# A minibinder against the divalent-cation tolerance protein CutA

The target is CutA, a divalent-cation tolerance protein from Planctomycetia. The site comprises two helical stretches of its surface and an adjoining loop, with a mix of charged, polar and hydrophobic side chains. The binder is a 79-residue protein whose helices 3 and 4 face this site. All structures and changes in binding described here come from computation, and none is measured.

Target sequence: MTEAIQIVTTVADQQEAERIADFLVSQRLAACVQIGGPVTSLFRWEGKLDMAREWQLTIKTHASRYAEVEAAIRRIHTYDEPEILALPILAGSEGYLRWLAESVDAAV

Starting binder sequence: GDEELERLIREMARGPFSEDEAERLFERYLERAESPEEFNRIYMKMLRILAELAPNNPYADRALDILIRYLKRRVGRRR

Computed backbone of the complex, before any changes:
């Protein structure tokens, strides 16, 4: 088990994904953000089945940054209750994990 | 340009300002955008400047919230 985590969130359009990604990386809250999509999301909202085209952000960061990343996403995100989930990174190459921690000022 | 925008944002963040004053500054530069991509680049630059200032500057933190709210009003509620 590493101290690295992957945080996932989804957004309504590519420009929003870029804004969140840019904010997180420029503020040193994430080492890397990958923007994927579009995806088709199927969900129930306010009692009805709905479908939307969305973009995914995959955020590579250190576990010590989770609260700050969540706060930043919530502040910027246009959804009332955005999907924000952290997944542990079981293992990774030593050089990559070192770079990740240094990128967010979490070197130990 | 970009240098002028940065100077004006930093000057606004030195003291009290009304929400209307902040929005007029943001609109001045955002309405020049000729594409969604250019709009987004300008907006992201504004976010970077204000976020850098905000931890030690309550005026900058307030302007940051106004900038975020400004965009949310333009896009409307999503879900």
């Amino acid at each position: 088990m590493t101290e690295a985590i992957q945080i996932v969130t989804t957004v309504a359009d590519q420009q929003e994904a870029e804004r969140i990604a840019d904010f997180l990386v420029s503020q040193r809250l994430a080492a890397c953000v990958q923007i994927g999509g579009p995806v088709t999301s199927l969900f129930r909202w306010e009692g009805k089945l709905d479908m939307a085209r969305e973009w995914q952000l995959t955020i590579k960061t250190h576990a010590s940054r989770y609260a700050e990343v969540e706060a930043a996403i919530r502040r910027i995100h246009t959804y009332d209750e955005p999907e924000i989930l952290a997944l542990p990174i079981l293992a990774g190459s030593e050089g990559y994990l070192r770079w990740l921690a240094e990128s967010v000022d979490a070197a130990v | 340009g970009d240098e002028e925008l940065e100077r004006l944002i930093r000057e606004m963040a030195r003291g009290p300002f009304s929400e209307d004053e902040a929005e007029r500054l943001f609109e001045r530069y955002l309405e020049r955008a000729e594409s969604p991509e250019e709009f987004n680049r300008i907006y992201m630059k504004m976010l970077r400047i204000l976020a850098e200032l905000a931890p030690n500057n309550p005026y900058a933190d307030r302007a940051l919230d106004i900038l975020i709210r400004y965009l949310k009003r333009r896009v409307g509620r999503r879900r």

Each trial is compared with the working design, the best sequence up to that point.

## The binder's helical core and its contact face

Trial 1 puts phenylalanine in place of Tyr29 and is predicted to diminish binding. This helix 2 residue has no stable contact with the target, yet removing its hydroxyl leaves the variant without a reliable binding pose. The contacts do not explain the loss, and the edit is dropped.

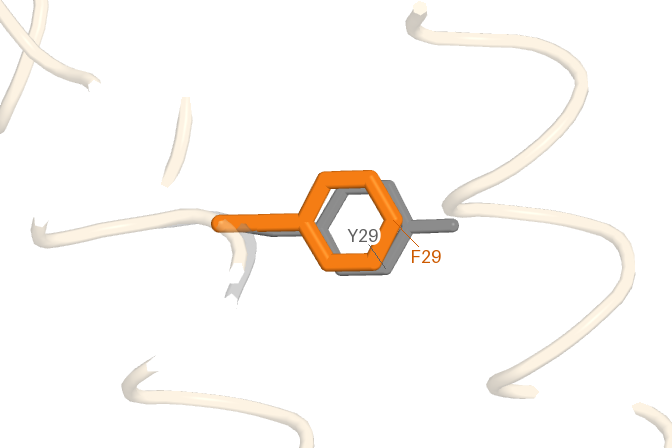
Phenylalanine in place of binder Tyr29, with the old side chain gray and the new one orange; target residues, blue in these close-ups, are too distant to appear. These views use one predicted model apiece and draw its polar contacts as dashes; the text goes by what most predictions agree on, which may be fewer bonds.

In trial 2, tryptophan in place of Ile68 is predicted to diminish binding sharply. The isoleucine, on helix 4, rests against target Arg75 and Ile76, whereas the variant cannot be placed with confidence. The indole ring may not fit this space, so isoleucine stays.

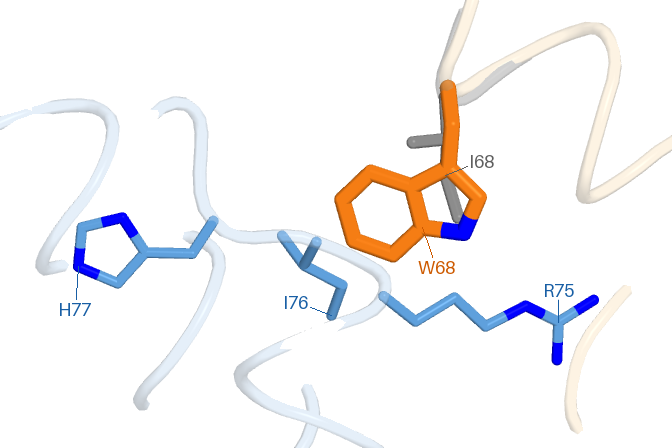
Tryptophan in place of Ile68, overlaid on the earlier pose beside target Arg75, Ile76 and His77.

Trial 3 combines serine in place of Glu37 with histidine in place of Asn40, and the pair is predicted to diminish binding. Both lie on helix 3. Glu37 only grazes target Gln15, but Asn40 hydrogen bonds to the Gln15 backbone and to Glu18 and Arg19. The variant's pose is uncertain. Disruption of that network is a plausible cause, though the edits are not separated, and neither is kept.

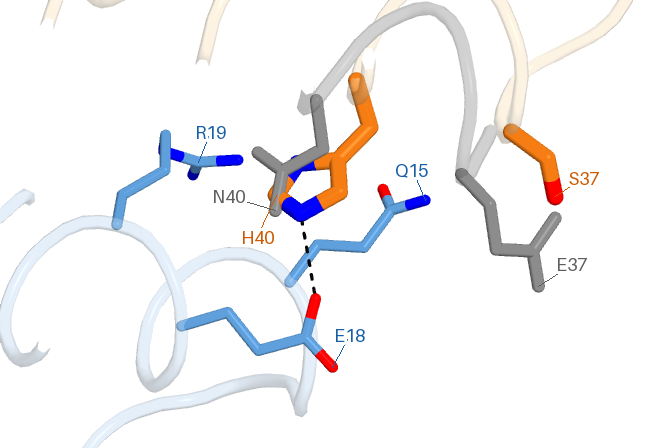
Histidine in place of Asn40 and serine in place of Glu37, near target Gln15, Glu18 and Arg19.

With isoleucine in place of Leu8 and arginine in place of Glu31, trial 4 is predicted to diminish binding greatly. Neither original residue, on helices 1 and 2 respectively, contacts the target consistently, and no dependable complex emerges. An effect on the binder's own fold is possible, but the contacts offer no explanation. Both edits are discarded.

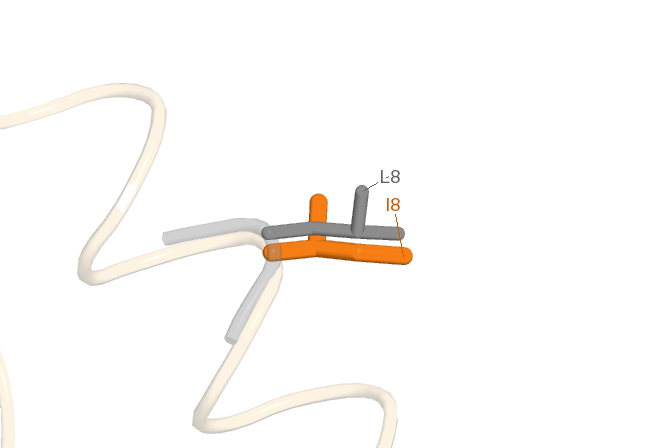
Isoleucine in place of Leu8, overlaid on the earlier pose, with no target residue in range.

Trial 5 introduces glutamine in place of Asn40 and tryptophan in place of Leu64, which together are predicted to diminish binding severely. The binder no longer docks convincingly. Glutamine keeps the amide but adds a methylene, perhaps displacing it from its hydrogen-bond partners. Tryptophan adds bulk where Leu64, on helix 4, lies against target Arg75. Either could be responsible, and the working design is unchanged.

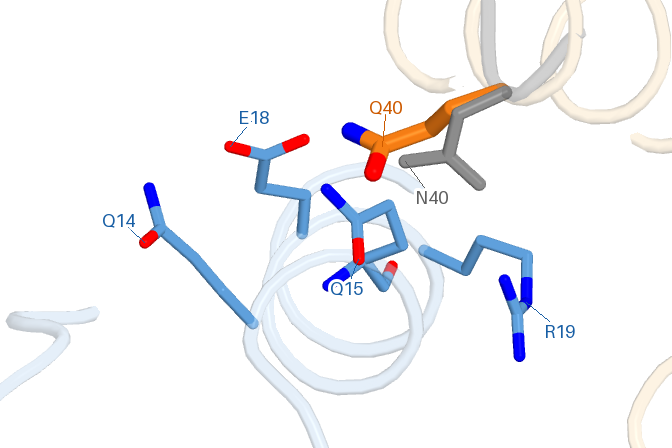
Glutamine in place of Asn40, overlaid on the earlier pose near target Gln15, Glu18 and Arg19.

Methionine in place of Ile68, in trial 6, is predicted to diminish binding by a wide margin. The side chain is hydrophobic and similar in volume, yet the pose again becomes unreliable. Together with the tryptophan result, this suggests that target Arg75 and Ile76 favor isoleucine's compact, branched shape over hydrophobicity alone. The edit is rejected.

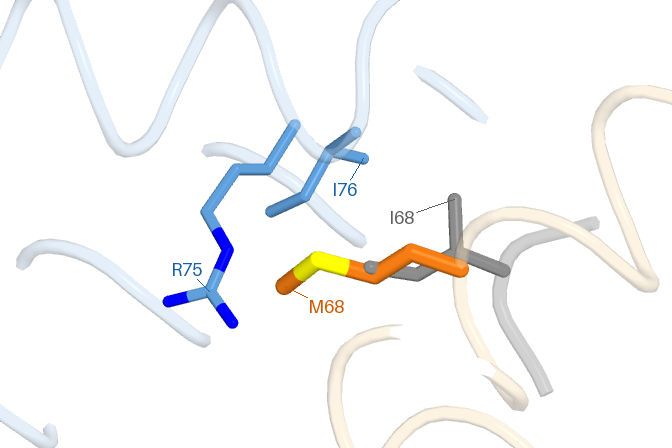
Methionine in place of Ile68, beside target Arg75 and Ile76.

## The surface around target Asp22 and Phe23

Trial 7 places asparagine in place of Arg48 and is predicted to diminish binding strongly. Arg48 extends from helix 3 to form a salt bridge with target Asp22. Asparagine is shorter and uncharged, so it cannot reproduce that pairing, which probably explains why the variant finds no well-defined position. Arginine is retained.

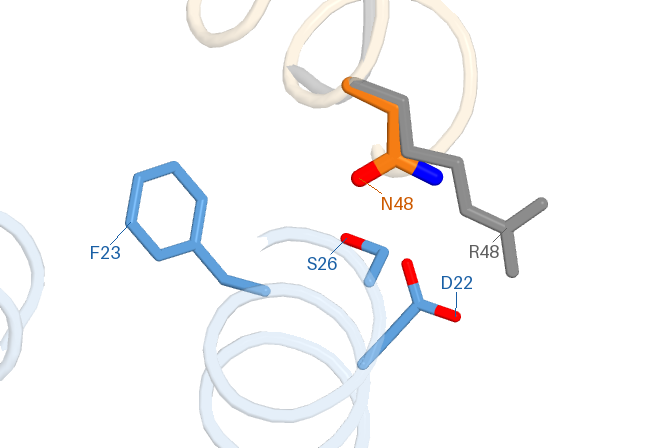
Asparagine in place of Arg48, overlaid on the earlier pose near target Asp22, Phe23 and Ser26.

Trial 8 pairs lysine in place of Pro36 with glutamine in place of Leu47 and is predicted to boost binding. Position 36, at the start of helix 3, only brushes target Gln15 before and after. Farther along the helix, Leu47 has no persistent target contact, whereas Gln47 hydrogen bonds to the backbone of target Arg19 and leans on Phe23. Its polar tip and short aliphatic stem seem suited to this mixed surface, although the trial does not isolate its contribution. Both edits enter the working design.

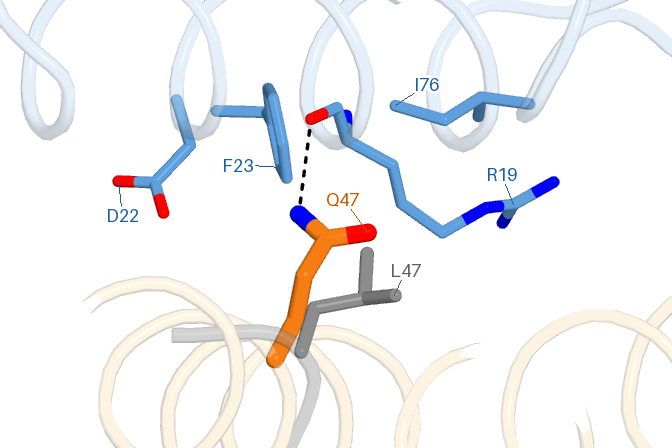
Glutamine in place of Leu47, among target Arg19, Asp22, Phe23 and Ile76.

## The binder's tail and the surroundings of target Arg19 and Arg75

In trial 9, phenylalanine in place of Arg79 is predicted to diminish binding substantially. The terminal arginine lies against target Phe43 and Tyr79, forms a salt bridge with Glu54 and makes a backbone hydrogen bond with Asp80. Phenylalanine might suit the aromatic neighbors but cannot pair with the glutamate, a possible reason that the modelled pose becomes doubtful. The edit is not adopted.

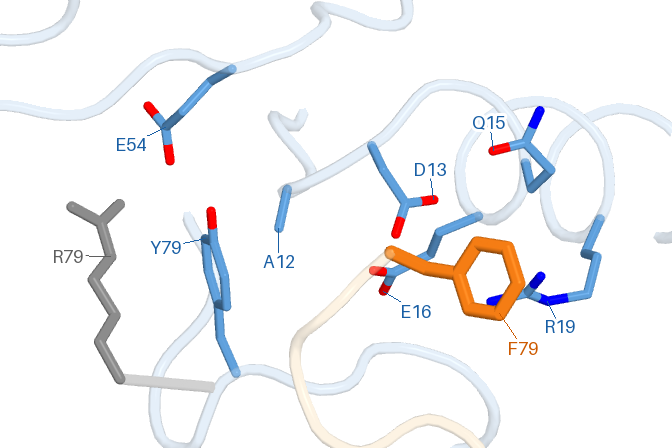
Phenylalanine in place of binder Arg79, overlaid on the earlier pose near target residues including Glu16, Glu54 and Tyr79.

Arginine in place of Leu71, in trial 10, is predicted to diminish binding markedly. Both side chains reach from helix 4 to target Arg19. The arginine gains a salt bridge with target Glu16 but brings its positive charge close to that of Arg19. Meanwhile, binder Lys36 settles against Gln15, and Asn40 loses its hydrogen bond to the Gln15 backbone and its packing with Arg19. Repulsion and the disturbance at Asn40 appear to outweigh the gains, so leucine remains.

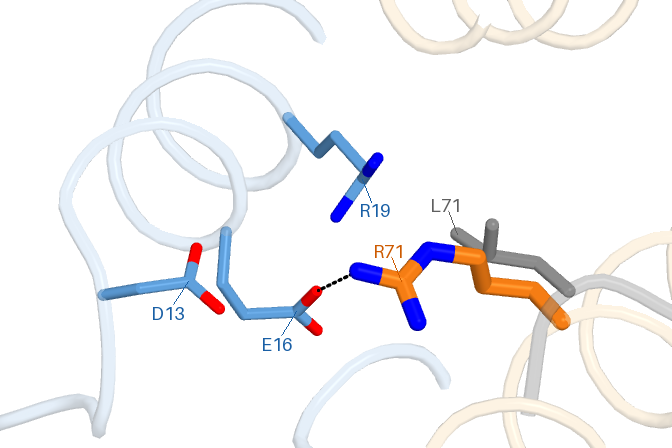
Arginine in place of Leu71, near target Asp13, Glu16 and Arg19.

Trial 11 has glycine in place of Ala51 and threonine in place of Ile68, and is predicted to diminish binding considerably. No trustworthy pose results. Glycine removes the methyl group that meets target Phe23 and Gln27, and tends to destabilize helices. Threonine keeps the branching at position 68 but offers less nonpolar surface to target Arg75 and Ile76. The loss cannot be assigned to either edit alone, and both are dropped.

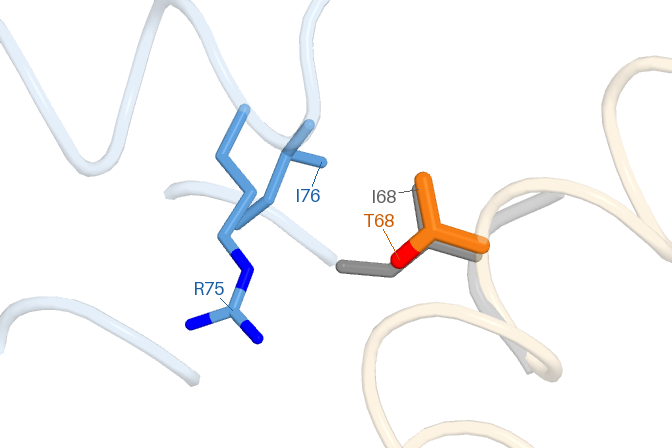
Threonine in place of Ile68, overlaid on the earlier pose beside target Arg75 and Ile76.

For trial 12, tyrosine in place of Asn40 is predicted to diminish binding drastically. The hydrogen bonds to target Gln15, Glu18 and Arg19 give way to an ill-defined complex. Histidine, glutamine and tyrosine are all larger than asparagine, so the position may need a short amide, though only tyrosine is tested alone. Asn40 stays.

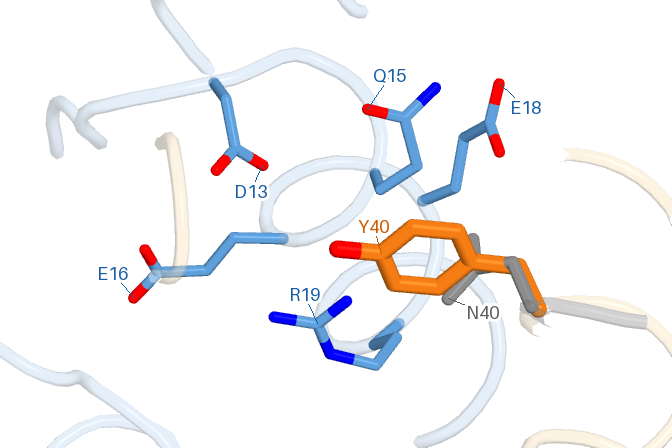
Tyrosine in place of Asn40, overlaid on the earlier pose near target Gln15, Glu18 and Arg19.

## Helix 3 from target Glu18 to Gln27

Trial 13, with tyrosine in place of Glu52, is predicted to leave binding about the same. Either residue makes only glancing contact with target Gln27, so the ring seems to find little to engage. Binder Lys36 moves against target Gln15 without evident benefit, and the edit is not carried forward.

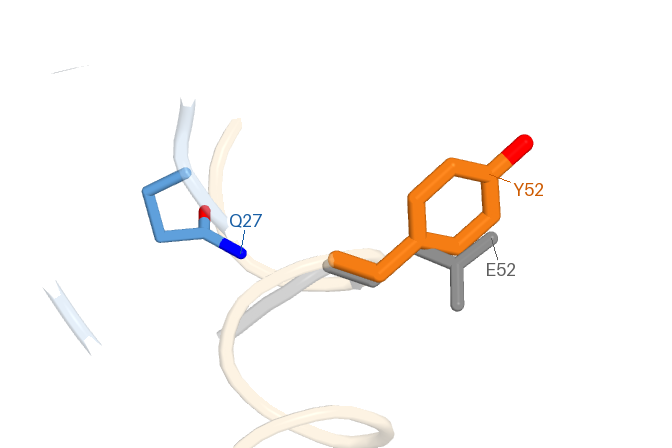
Tyrosine in place of Glu52, beside target Gln27.

Isoleucine in place of Met44 is predicted to boost binding in trial 14. Both residues sit against target Glu18, Arg19 and Asp22, and the less flexible isoleucine may fit their aliphatic portions better. Lys36 also closes on target Gln15, but it does so in trial 13 without a gain, so the contacts do not fully explain this result. Ile44 joins the working design.

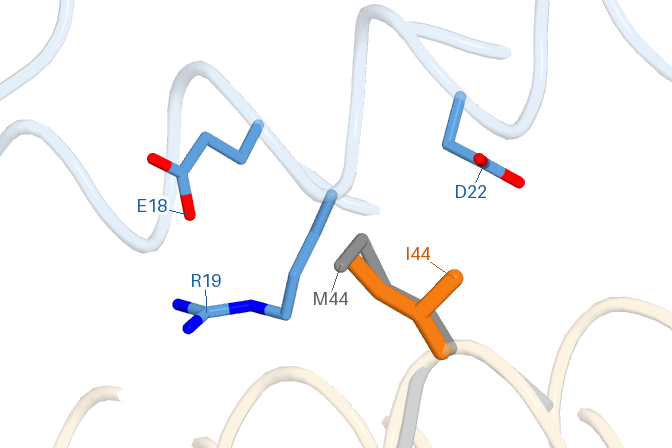
Isoleucine in place of Met44, against target Glu18, Arg19 and Asp22.

Trial 15 puts arginine in place of Pro55 and is predicted to boost binding. Proline, at the end of helix 3, makes no lasting target contact, while arginine just reaches target Gln27. So light a contact is a thin explanation, and replacing proline may also relax the helix end. The edit is kept.

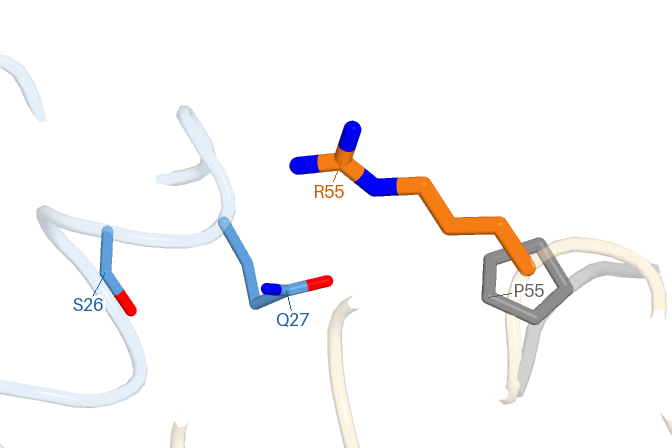
Arginine in place of Pro55, near target Ser26 and Gln27.

In trial 16, aspartate in place of Glu52 and proline in place of Arg77 are together predicted to boost binding. The shorter acid hydrogen bonds to target Gln27, which glutamate only skims. In the tail, proline gives up the salt bridge between Arg77 and target Asp80 and has no regular contact of its own. The new hydrogen bond or a stiffer tail could account for the gain. Both edits are carried forward, and in this working design Arg55 also hydrogen bonds to Gln27.

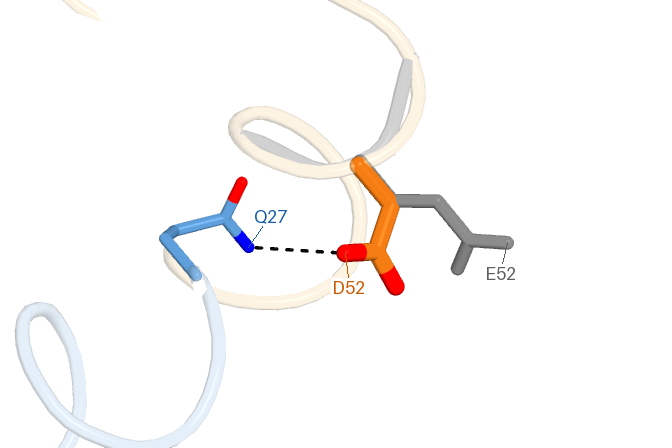
Aspartate in place of Glu52, beside target Gln27.

Trial 17 combines lysine in place of Arg48 with tyrosine in place of Arg55 and is predicted to diminish binding heavily. Despite its positive charge, lysine loses the salt bridge and packing with target Asp22, making only faint contact there and with Ser26. Tyrosine loses the hydrogen bond to Gln27 and merely grazes target Arg28. Arginine's reach and broad hydrogen-bonding head may matter at both positions, though the effects are not separated. Neither edit is kept.

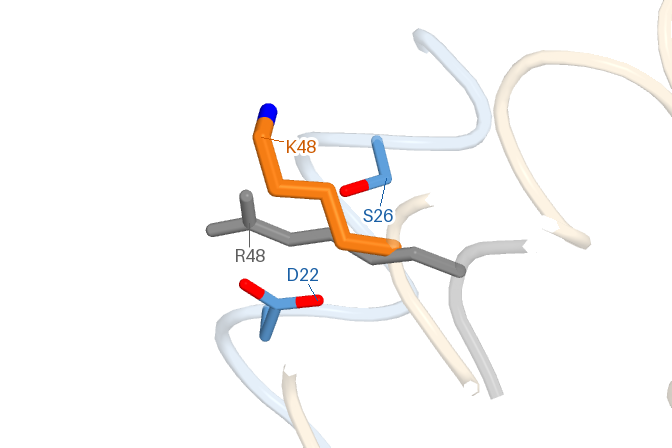
Lysine in place of Arg48, near target Asp22 and Ser26.

## The resulting interface

The best design is that of trial 16, carrying Lys36, Ile44, Gln47, Asp52, Arg55 and Pro77. It is predicted to bind far better than the starting design, and its interface is modelled with confidence.

Final binder sequence: GDEELERLIREMARGPFSEDEAERLFERYLERAESKEEFNRIYIKMQRILADLARNNPYADRALDILIRYLKRRVGPRR

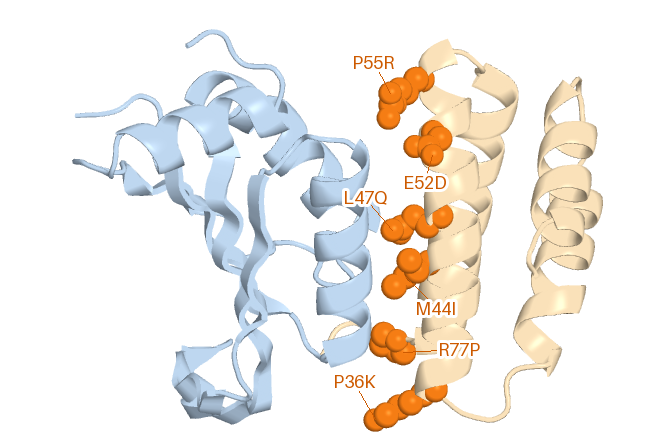
The final complex, with the target pale blue, the binder pale orange and the side chains that differ from the start as orange spheres.

Along helix 3, the predictions favor a short amide at position 40 for target Gln15, Glu18 and Arg19, a branched hydrophobic residue at 44, and arginine at 48 opposite Asp22. The favored design also has Gln47 and Ala51 against target Phe23, with Asp52 and Arg55 hydrogen bonding to Gln27.

On helix 4, they favor isoleucine at 68 against target Arg75 and Ile76, and an uncharged leucine at 71 against Arg19. Binder Leu64 also lies against Arg75, Asp61 and Asp65 form salt bridges with it, and Lys72 bonds to the backbone of Arg75 and His77, though none of these is tested alone. The tail's role is less certain, since only Arg78 retains a contact, with target Tyr79, in the final model.

The predictions argue against larger residues at position 40, reshaping Ile68, replacing Arg48, putting phenylalanine at 79, or adding positive charge at 71 beside target Arg19. Even conservative edits away from the interface can carry a predicted cost.